# Fitting a helical minibinder to an EthD family reductase

How does a binder grip a surface where small alanines and larger nonpolar side chains lie among acidic and basic groups? It has to cover the greasy parts without crowding them or stranding a charge. This mostly helical site belongs to an EthD family reductase from Gordonia, and the binder has 76 residues in three helices.

Target sequence: MEPWAWITYENQEYSMYRVNVLYGPPDDREQFISYYENTHLPLAKAIPGSRNHAFAFNVSSLGEESPFFAVFSADFESFDKFEEGMASAEGKMAAADIANFASGGATIIHYQVMSVGLE

Starting binder: SSSDEAEAAELAMGLEGVEDLPTYIEYIRDSLRELEEEIEEVEDEEERERLESAREIGRRMLEQAERQLAEEEAEQ

Computed backbone of the complex, before any changes:
């Protein structure tokens, strides 16, 4: 008997490389939101190879106060594409722009996404 | 790999190195110089518009940083 029982293609699992930026509480939340939506986000979306851009403000934690105010998420096809995006002029500019609004700091994490099938 | 960690560290250091205005200004100037070269070489109209938008943001960042540096030097 061949051991080829594998996860079916109908799950449409996606292998993406994901980056998140986690922002701590800023000194001025209204200024953060305004600058982020009008200036930073257009620049972050221009990073070559990036897709599935999403963000949220007023991040919550279960049972305690969240150490983060905001989160950004984007996907790349692979780690190599993430590296190319970050090394681009747009990527460098986006990283440098964080200092203009993120007074509460920013933590950048990136990782290979592993999907769970939903059948 | 060491290349993966080196690139991530460079990005993180850029964020943590913001306290040094002269270094931050040079980082933006270098990035703008690279962007200008890309704009001169690009033929795709949508890509050019995207690059030109990024250039405008970068120029604004540079002007703001230079203004801040001048203010700090005047206070000394």
């Amino acid at each position: 008997m061949e051991p080829w029982a594998w996860i079916t293609y109908e799950n449409q699992e996606y292998s993406m490389y994901r980056v998140n930026v986690l922002y701590g509480p800023p000194d001025d939340r209204e200024q953060f939101i305004s600058y982020y939506e009008n200036t930073h986000l257009p620049l972050a979306k221009a990073i070559p190879g990036s897709r599935n851009h999403a963000f949220a403000f007023n991040v919550s934690s279960l049972g305690e106060e969240s150490p983060f105010f905001a989160v950004f998420s984007a996907d790349f096809e692979s780690f190599d594409k993430f590296e190319e995006g970050m090394a681009s002029a747009e990527g460098k500019m986006a990283a440098a722009d964080i200092a203009n609004f993120a007074s509460g700091g920013a933590t950048i994490i990136h990782y290979q996404v592993m999907s769970v099938g939903l059948e | 790999s060491s290349s993966d960690e080196a690139e991530a560290a460079e990005l993180a250091m850029g964020l943590e190195g913001v306290e040094d205005l002269p270094t931050y200004i040079e980082y933006i100037r270098d990035s703008l110089r690279e962007l200008e070269e890309e704009i001169e070489e690009v033929e795709d109209e949508e890509e050019r518009e995207r690059l030109e938008s990024a250039r405008e943001i970068g120029r604004r960042m540079l002007e703001q940083a230079e203004r801040q540096l001048a203010e700090e030097e005047a206070e000394q």

Every complex here is a computed model, and every binding outcome is a prediction drawn from such models, not a measurement.

At the start, binder helix 2 lays Y24, Y27 and S31 along target K92, M93 and A96. On helix 3, I57 meets target T39 and L43, and M61 meets target M93, A96 and D97. Each step is compared with the baseline, the best design so far.

## Step 1

D4G, V18R and L35Y leave predicted binding about the same. Binder D4 has no stable contact, loop residue V18 grazes target A99, and L35 grazes target A89 and M93. The variant cannot be placed reliably, so its contacts offer no explanation. The starting design remains the baseline.

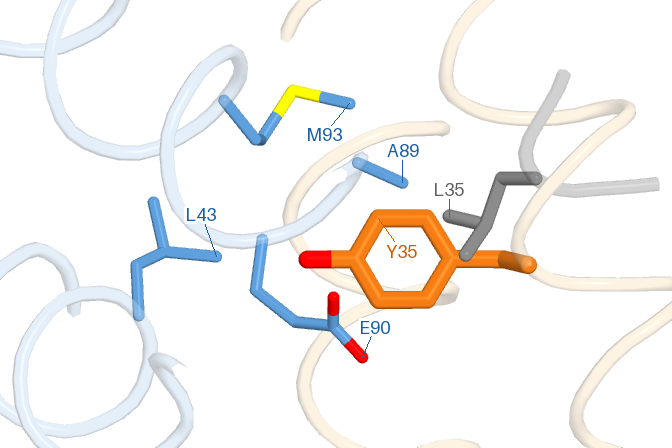
Binder L35Y near target L43, A89, E90 and M93, with the old side chain gray, the new one orange and target residues blue. Only one of the repeated predictions is pictured each time, with dashes for its possible hydrogen bonds; the text goes by what most predictions agree on, which may be fewer bonds.

## Step 2

With S31V and E38K, both on helix 2, the binder is predicted to bind far better. S31 touches only target M93, whereas valine reaches A89, K92 and M93. E38 sits near the like charge of target E90, whereas lysine forms a salt bridge with it. The pose shifts, bringing binder I28 against target M93 and E34 against A89. Added nonpolar contact and the charge reversal may both help, though neither is tested alone. Both enter the baseline.

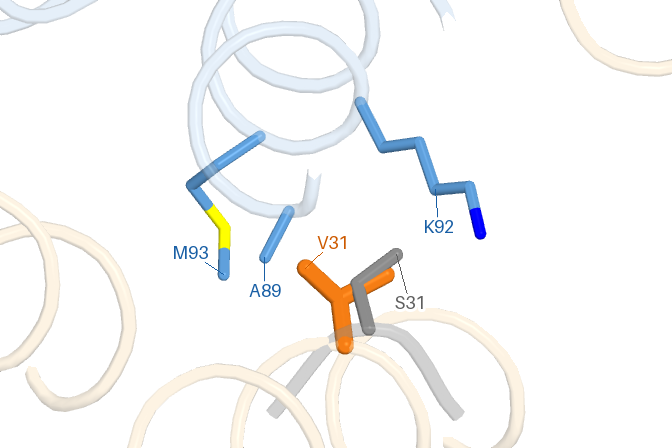
Binder S31V with target A89, K92 and M93.

## Step 3

I28L and E36D come out far behind in the prediction. Binder I28 rests against target M93, a contact leucine loses, while neither acid at 36 holds the target. The binder shifts, and its Y24 and Y27 leave target A96. Moving a side-chain branch may disturb the fit, although aspartate could also weaken the helix. Neither is kept.

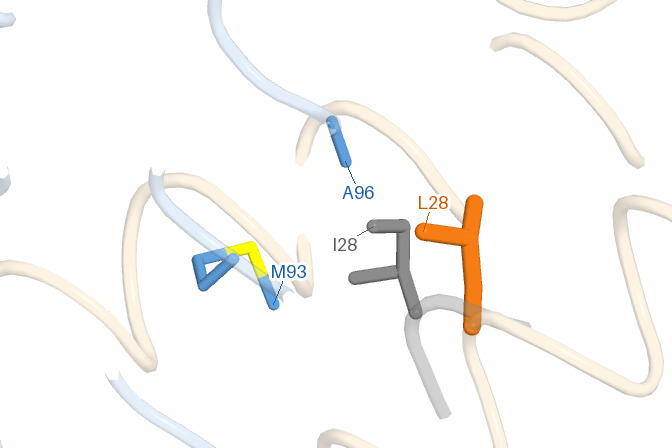
Binder I28L with target M93 and A96.

## Step 4

R50W, I57M and M61Q, all on helix 3, are predicted to bind far worse. In the baseline, R50 touches target A46, I57 covers T39 and L43, and M61 spans M93, A96 and D97. The variant has no dependable pose. Putting a polar amide on largely nonpolar surface is one possible cost, but the three changes cannot be separated. The baseline stands.

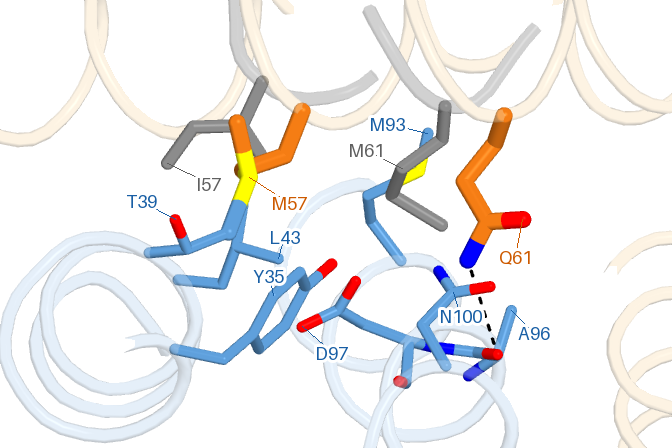
Binder M61Q and I57M with target Y35, T39, L43, M93, A96, D97 and N100.

## Step 5

The prediction puts A8Y with L32N far behind. Binder position 8, on helix 1, makes no lasting contact as either residue. L32 lies against target M93, which asparagine only brushes. Losing a hydrophobic partner for that methionine plausibly contributes, and the pair is dropped.

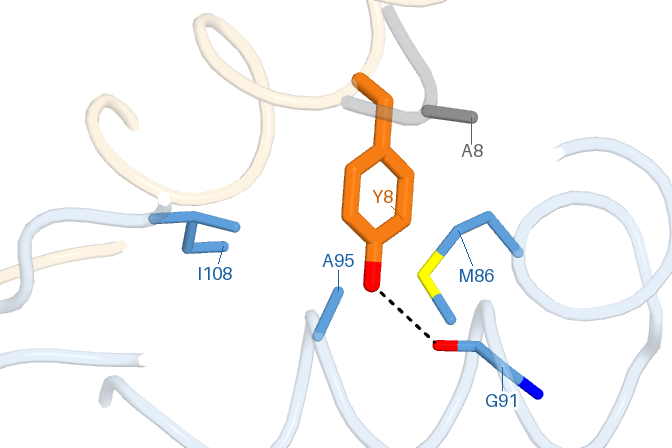
Binder A8Y with target M86, G91, A95 and I108, the old binder laid onto the new pose.

## Step 6

E5L, L32V and M61R give a design predicted to bind far worse. E5L removes an acid beside target E83, but the other two alter binder residues that cover target M93. No trustworthy pose emerges, so any benefit of easing that repulsion cannot be judged. The baseline is unchanged.

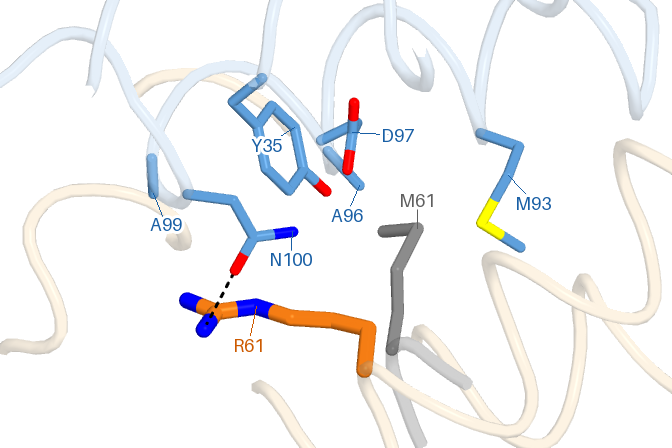
Binder M61R with target Y35, M93, A96, D97, A99 and N100.

## Step 7

L15I and E16L, neighbors on helix 1, come out ahead in the prediction. Binder residue 15 moves from target A95 to I98. Residue 16, which has no steady partner as glutamate, covers target A95 and A96 as leucine. The pose shifts: binder L11 gains target A99 and I57 gains M93, while Y24 and Y27 give up A96. Helix 1 seems to take over this alanine-rich patch, whose methyl groups suit aliphatic partners. Both substitutions carry forward.

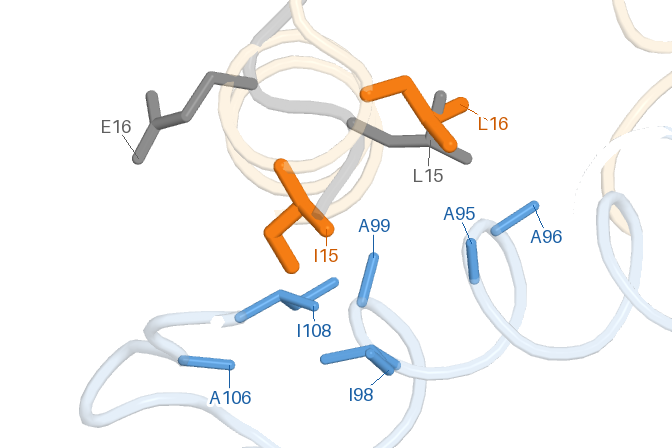
Binder L15I and E16L with target A95, A96, I98, A99, A106 and I108.

## Step 8

L11R with L16F is predicted to bind far worse. Arginine keeps binder L11's contact with target A99 and adds a hydrogen bond to its backbone. Phenylalanine keeps target A96 but loses A95, and binder I57 comes off target M93. The new bond may not repay placing a charge and a rigid ring on this patch. Both leucines stay.

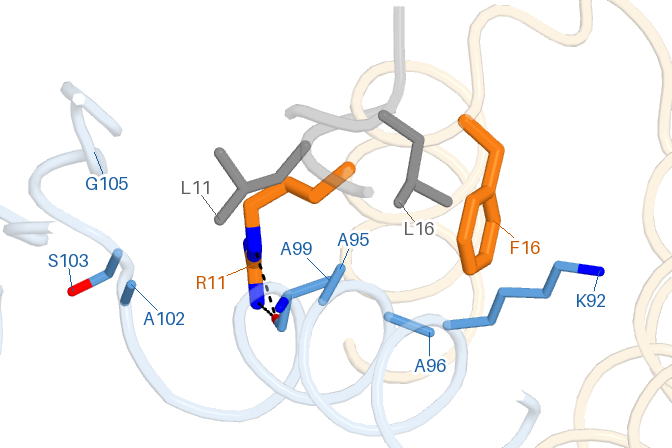
Binder L11R and L16F with target K92, A95, A96, A99, A102, S103 and G105.

## Step 9

L11F and A54L fall far behind in the prediction. Both add contacts: binder residue 11 extends from target A99 to I98 and G105, and residue 54 goes from skimming target L43 and M93 to pressing on them and E90. Binder M61, however, loses target N100. The extra bulk may prop the helices away from their earlier fit, and neither change is adopted.

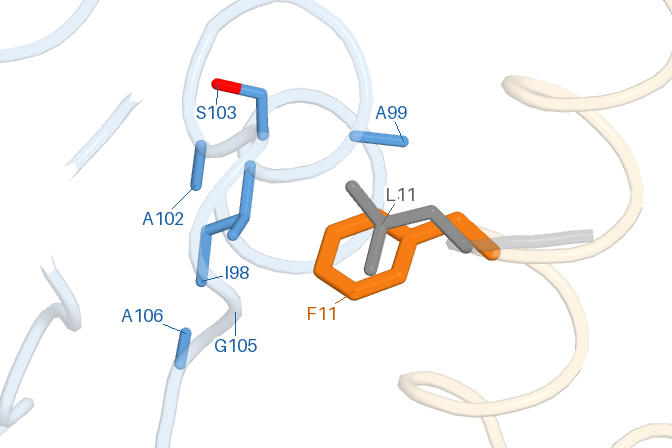
Binder L11F with target I98, A99, A102, S103, G105 and A106.

## Step 10

S3E and S53L are predicted to bind better. Binder position 3 stays clear of the target either way. S53, on helix 3, also lacks a stable contact, but leucine reaches target T39, P42 and L43. Binder I15 gains target A95, A54 gains M93 and I57 gains D97. Covering fresh nonpolar surface is the likelier explanation, though S53L is not isolated. Both join the baseline.

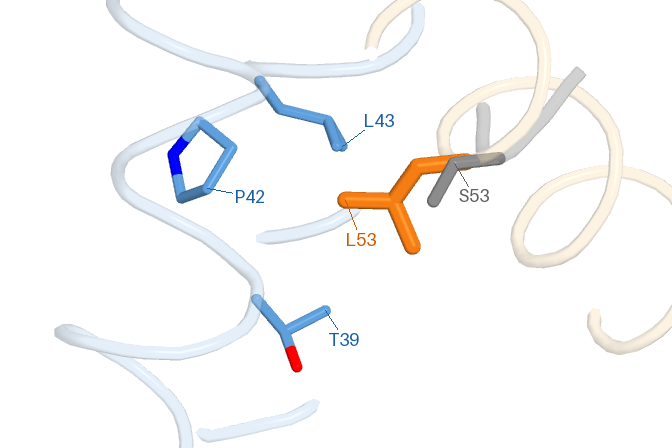
Binder S53L with target T39, P42 and L43.

## Step 11

With R50L and I57R, predicted binding is far worse. Leucine at binder 50 keeps target A46 and adds P42. I57 touches target T39, L43, M93 and D97; arginine retains only T39 of these and hydrogen-bonds to target Y35. Binder M61 also loses target N100. A polar bond appears to be a poor exchange for that central packing, and the baseline holds.

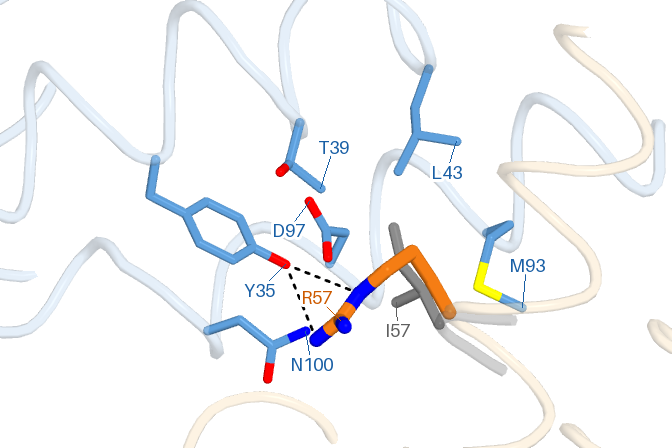
Binder I57R with target Y35, T39, L43, M93, D97 and N100.

## Step 12

A12N, A54Y and R60Y come out far behind in the prediction. Binder A12 skims target A96 and A99, and asparagine hydrogen-bonds to both backbones. Tyrosine at 54 keeps target M93 and bonds to the L43 backbone, while R60Y loses a hydrogen bond to target Y35. Binder I15, L53 and I57 each shed a contact, suggesting that larger residues at the alanine positions displace their neighbors. None is retained.

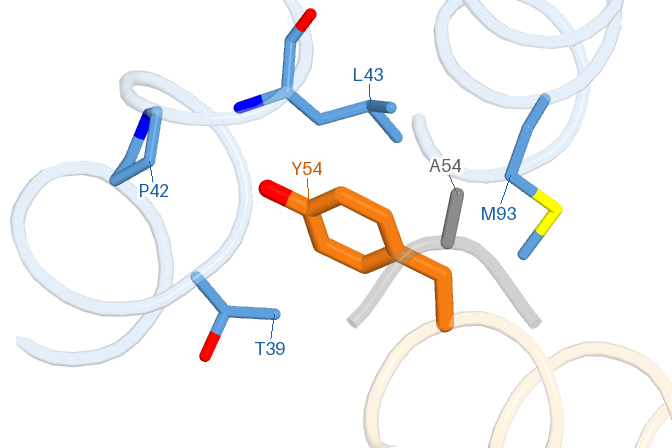
Binder A54Y with target T39, P42, L43 and M93.

## Step 13

The variant with A12V, I15R and R50K is predicted to bind far worse. Valine at binder 12 meets target A96, but L16 loses it. Arginine at 15 only brushes target A95 and I98, which isoleucine covers. Lysine at 50 preserves the contact with target A46. A loosened helix 1 is the probable cost, and all three are discarded.

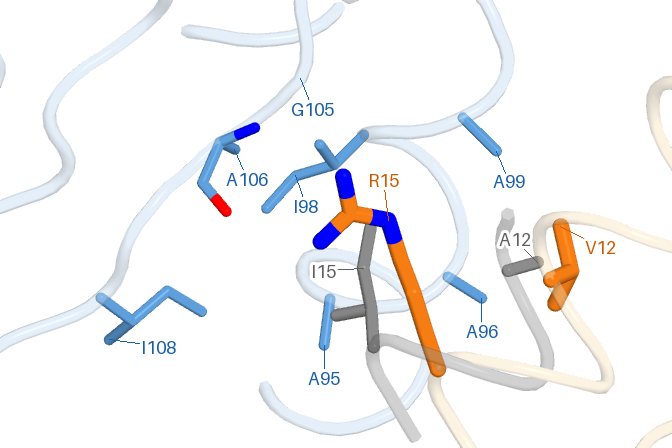
Binder I15R and A12V with target A95, A96, I98, A99, G105, A106 and I108.

## Step 14

L16F and L35V come out behind in the prediction. Phenylalanine leaves target A95 and A96 and just grazes A99, while the shorter valine nearly loses target A89. The pose shifts, returning binder Y24 to target A96 and pulling L11 and I15 off their partners. As in step 8, the ring seems to fit less well than leucine, though again it is not the only change. The baseline stays.

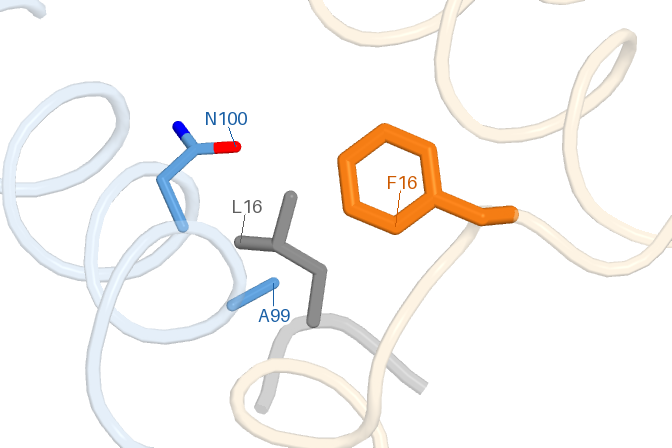
Binder L16F with target A99 and N100, the old binder laid onto the new pose.

## Step 15

R60E and M61L are predicted to bind worse. Glutamate loses binder R60's hydrogen bond to target Y35. Leucine keeps target A96 but not N100, perhaps because it lacks methionine's reach. Binder K38 also packs less closely against target E90. Neither substitution is taken up.

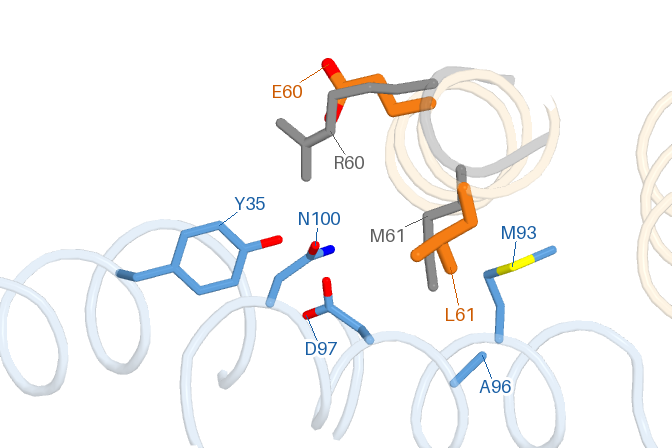
Binder M61L and R60E with target Y35, M93, A96, D97 and N100.

## Step 16

The prediction places E34W with I57A far behind. Tryptophan at binder 34 still touches target A89 but loses glutamate's hydrogen bond to its backbone. Alanine at 57 gives up target T39 and D97 and hardly reaches L43 and M93. Binder R60 gains a salt bridge with target D97, but K38 loses its bridge with E90. An underfilled center may be responsible, and the pair is set aside.

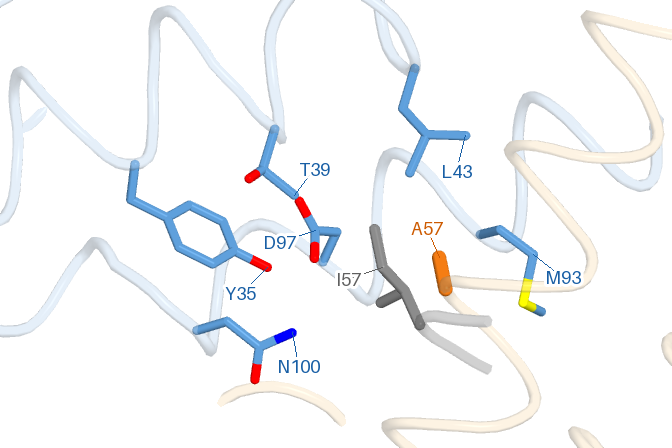
Binder I57A with target Y35, T39, L43, M93, D97 and N100.

## Step 17

L35K and G58K are predicted to bind far worse. In the baseline, binder L35 lies against target A89 and G58 passes close to target M93. The variant finds no reliable placement. Long, charged side chains may be hard to accommodate beside these nonpolar residues, but no modeled contacts confirm this. The baseline is kept.

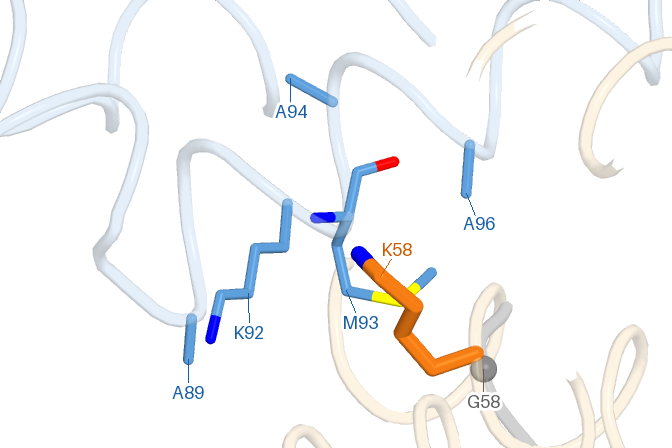
Binder G58K with target A89, K92, M93, A94 and A96, the variant laid onto the earlier design's pose.

## Step 18

A8T, E47Y and I57V come out ahead in the prediction. Threonine firms up binder residue 8's faint contact with target A99. Tyrosine at 47 replaces an acid near target E90 with a hydrogen bond to it, and also leans on target A46. Valine at 57 keeps target L43 and D97 while releasing T39 and M93. Binder I15 gains target A99, and R50 approaches target K45 despite their like charges. Relieving repulsion at E90 is a plausible benefit, and valine may simply be tolerated. All three enter the baseline.

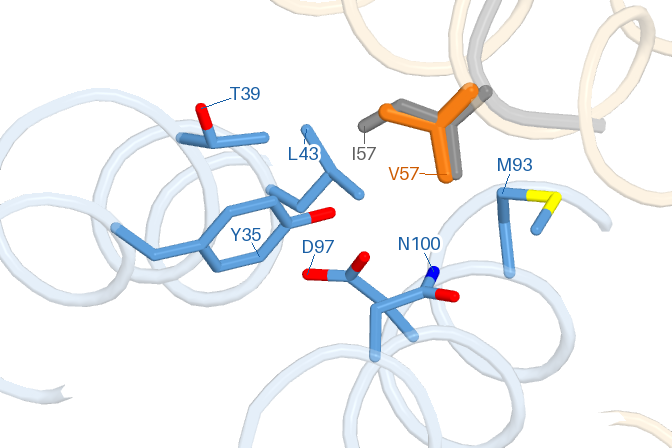
Binder I57V with target Y35, T39, L43, M93, D97 and N100.

## Step 19

A12M and V57Y are predicted to bind far worse. Methionine at binder 12 settles on target A99 as I15 loses it. Tyrosine at 57 keeps target L43 but exchanges D97 for T39, and binder R50 comes off target P42. Both side chains may be too large for their places, so the baseline is unchanged.

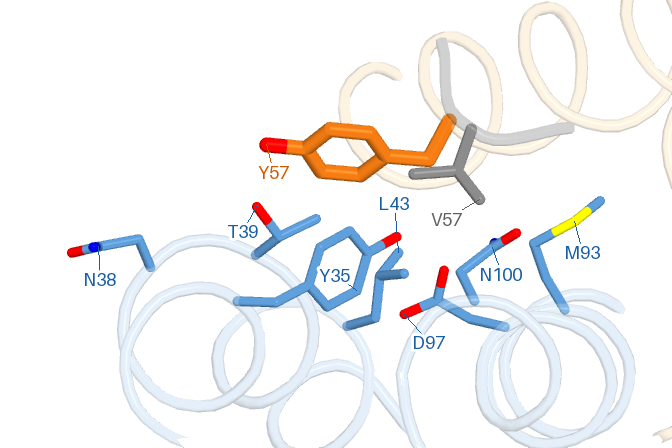
Binder V57Y with target Y35, N38, T39, L43, M93, D97 and N100.

## The resulting design

The best design is that of step 18, carrying S3E, A8T, L15I, E16L, S31V, E38K, E47Y, S53L and I57V. It is predicted to bind far better than the start, and its interface is modeled with confidence.

Final binder: SSEDEAETAELAMGILGVEDLPTYIEYIRDVLRELEEKIEEVEDEEYRERLELAREVGRRMLEQAERQLAEEEAEQ

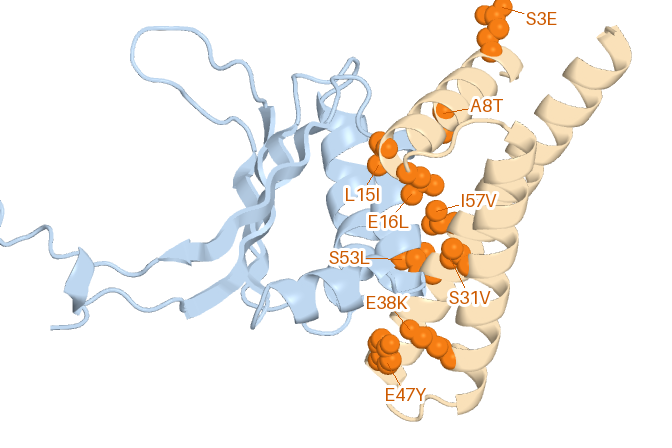
The whole final complex, with the target pale blue, the binder pale orange and side chains that differ from the start as orange spheres.

## What this target wants

Because substitutions always come in groups, these preferences are inferences. The predictions favor aliphatic side chains on the target's nonpolar patches. Binder L11, I15 and L16, helped by T8, cover target A95, A96, I98 and A99. V31 and L35 meet target A89, with V31 also reaching K92 and M93. L53 covers target T39, P42 and L43, and methionine at 61 spans target A96 and N100.

Beside target E90, the predictions favor a positive charge or hydrogen-bond donor, supplied by binder K38 and Y47 in place of glutamates.

Size appears to matter as much as polarity. Binder position 57, facing target L43 and D97, does best with valine or isoleucine; variants with alanine, methionine, arginine or tyrosine there all fall far behind in the prediction. Alanine is favored at binder 12 and 54, where every enlargement comes with lost contacts nearby. The predictions argue against phenylalanine at binder 11 or 16, against arginine at 11 or 15, and against gaining a hydrogen bond at the expense of close nonpolar packing.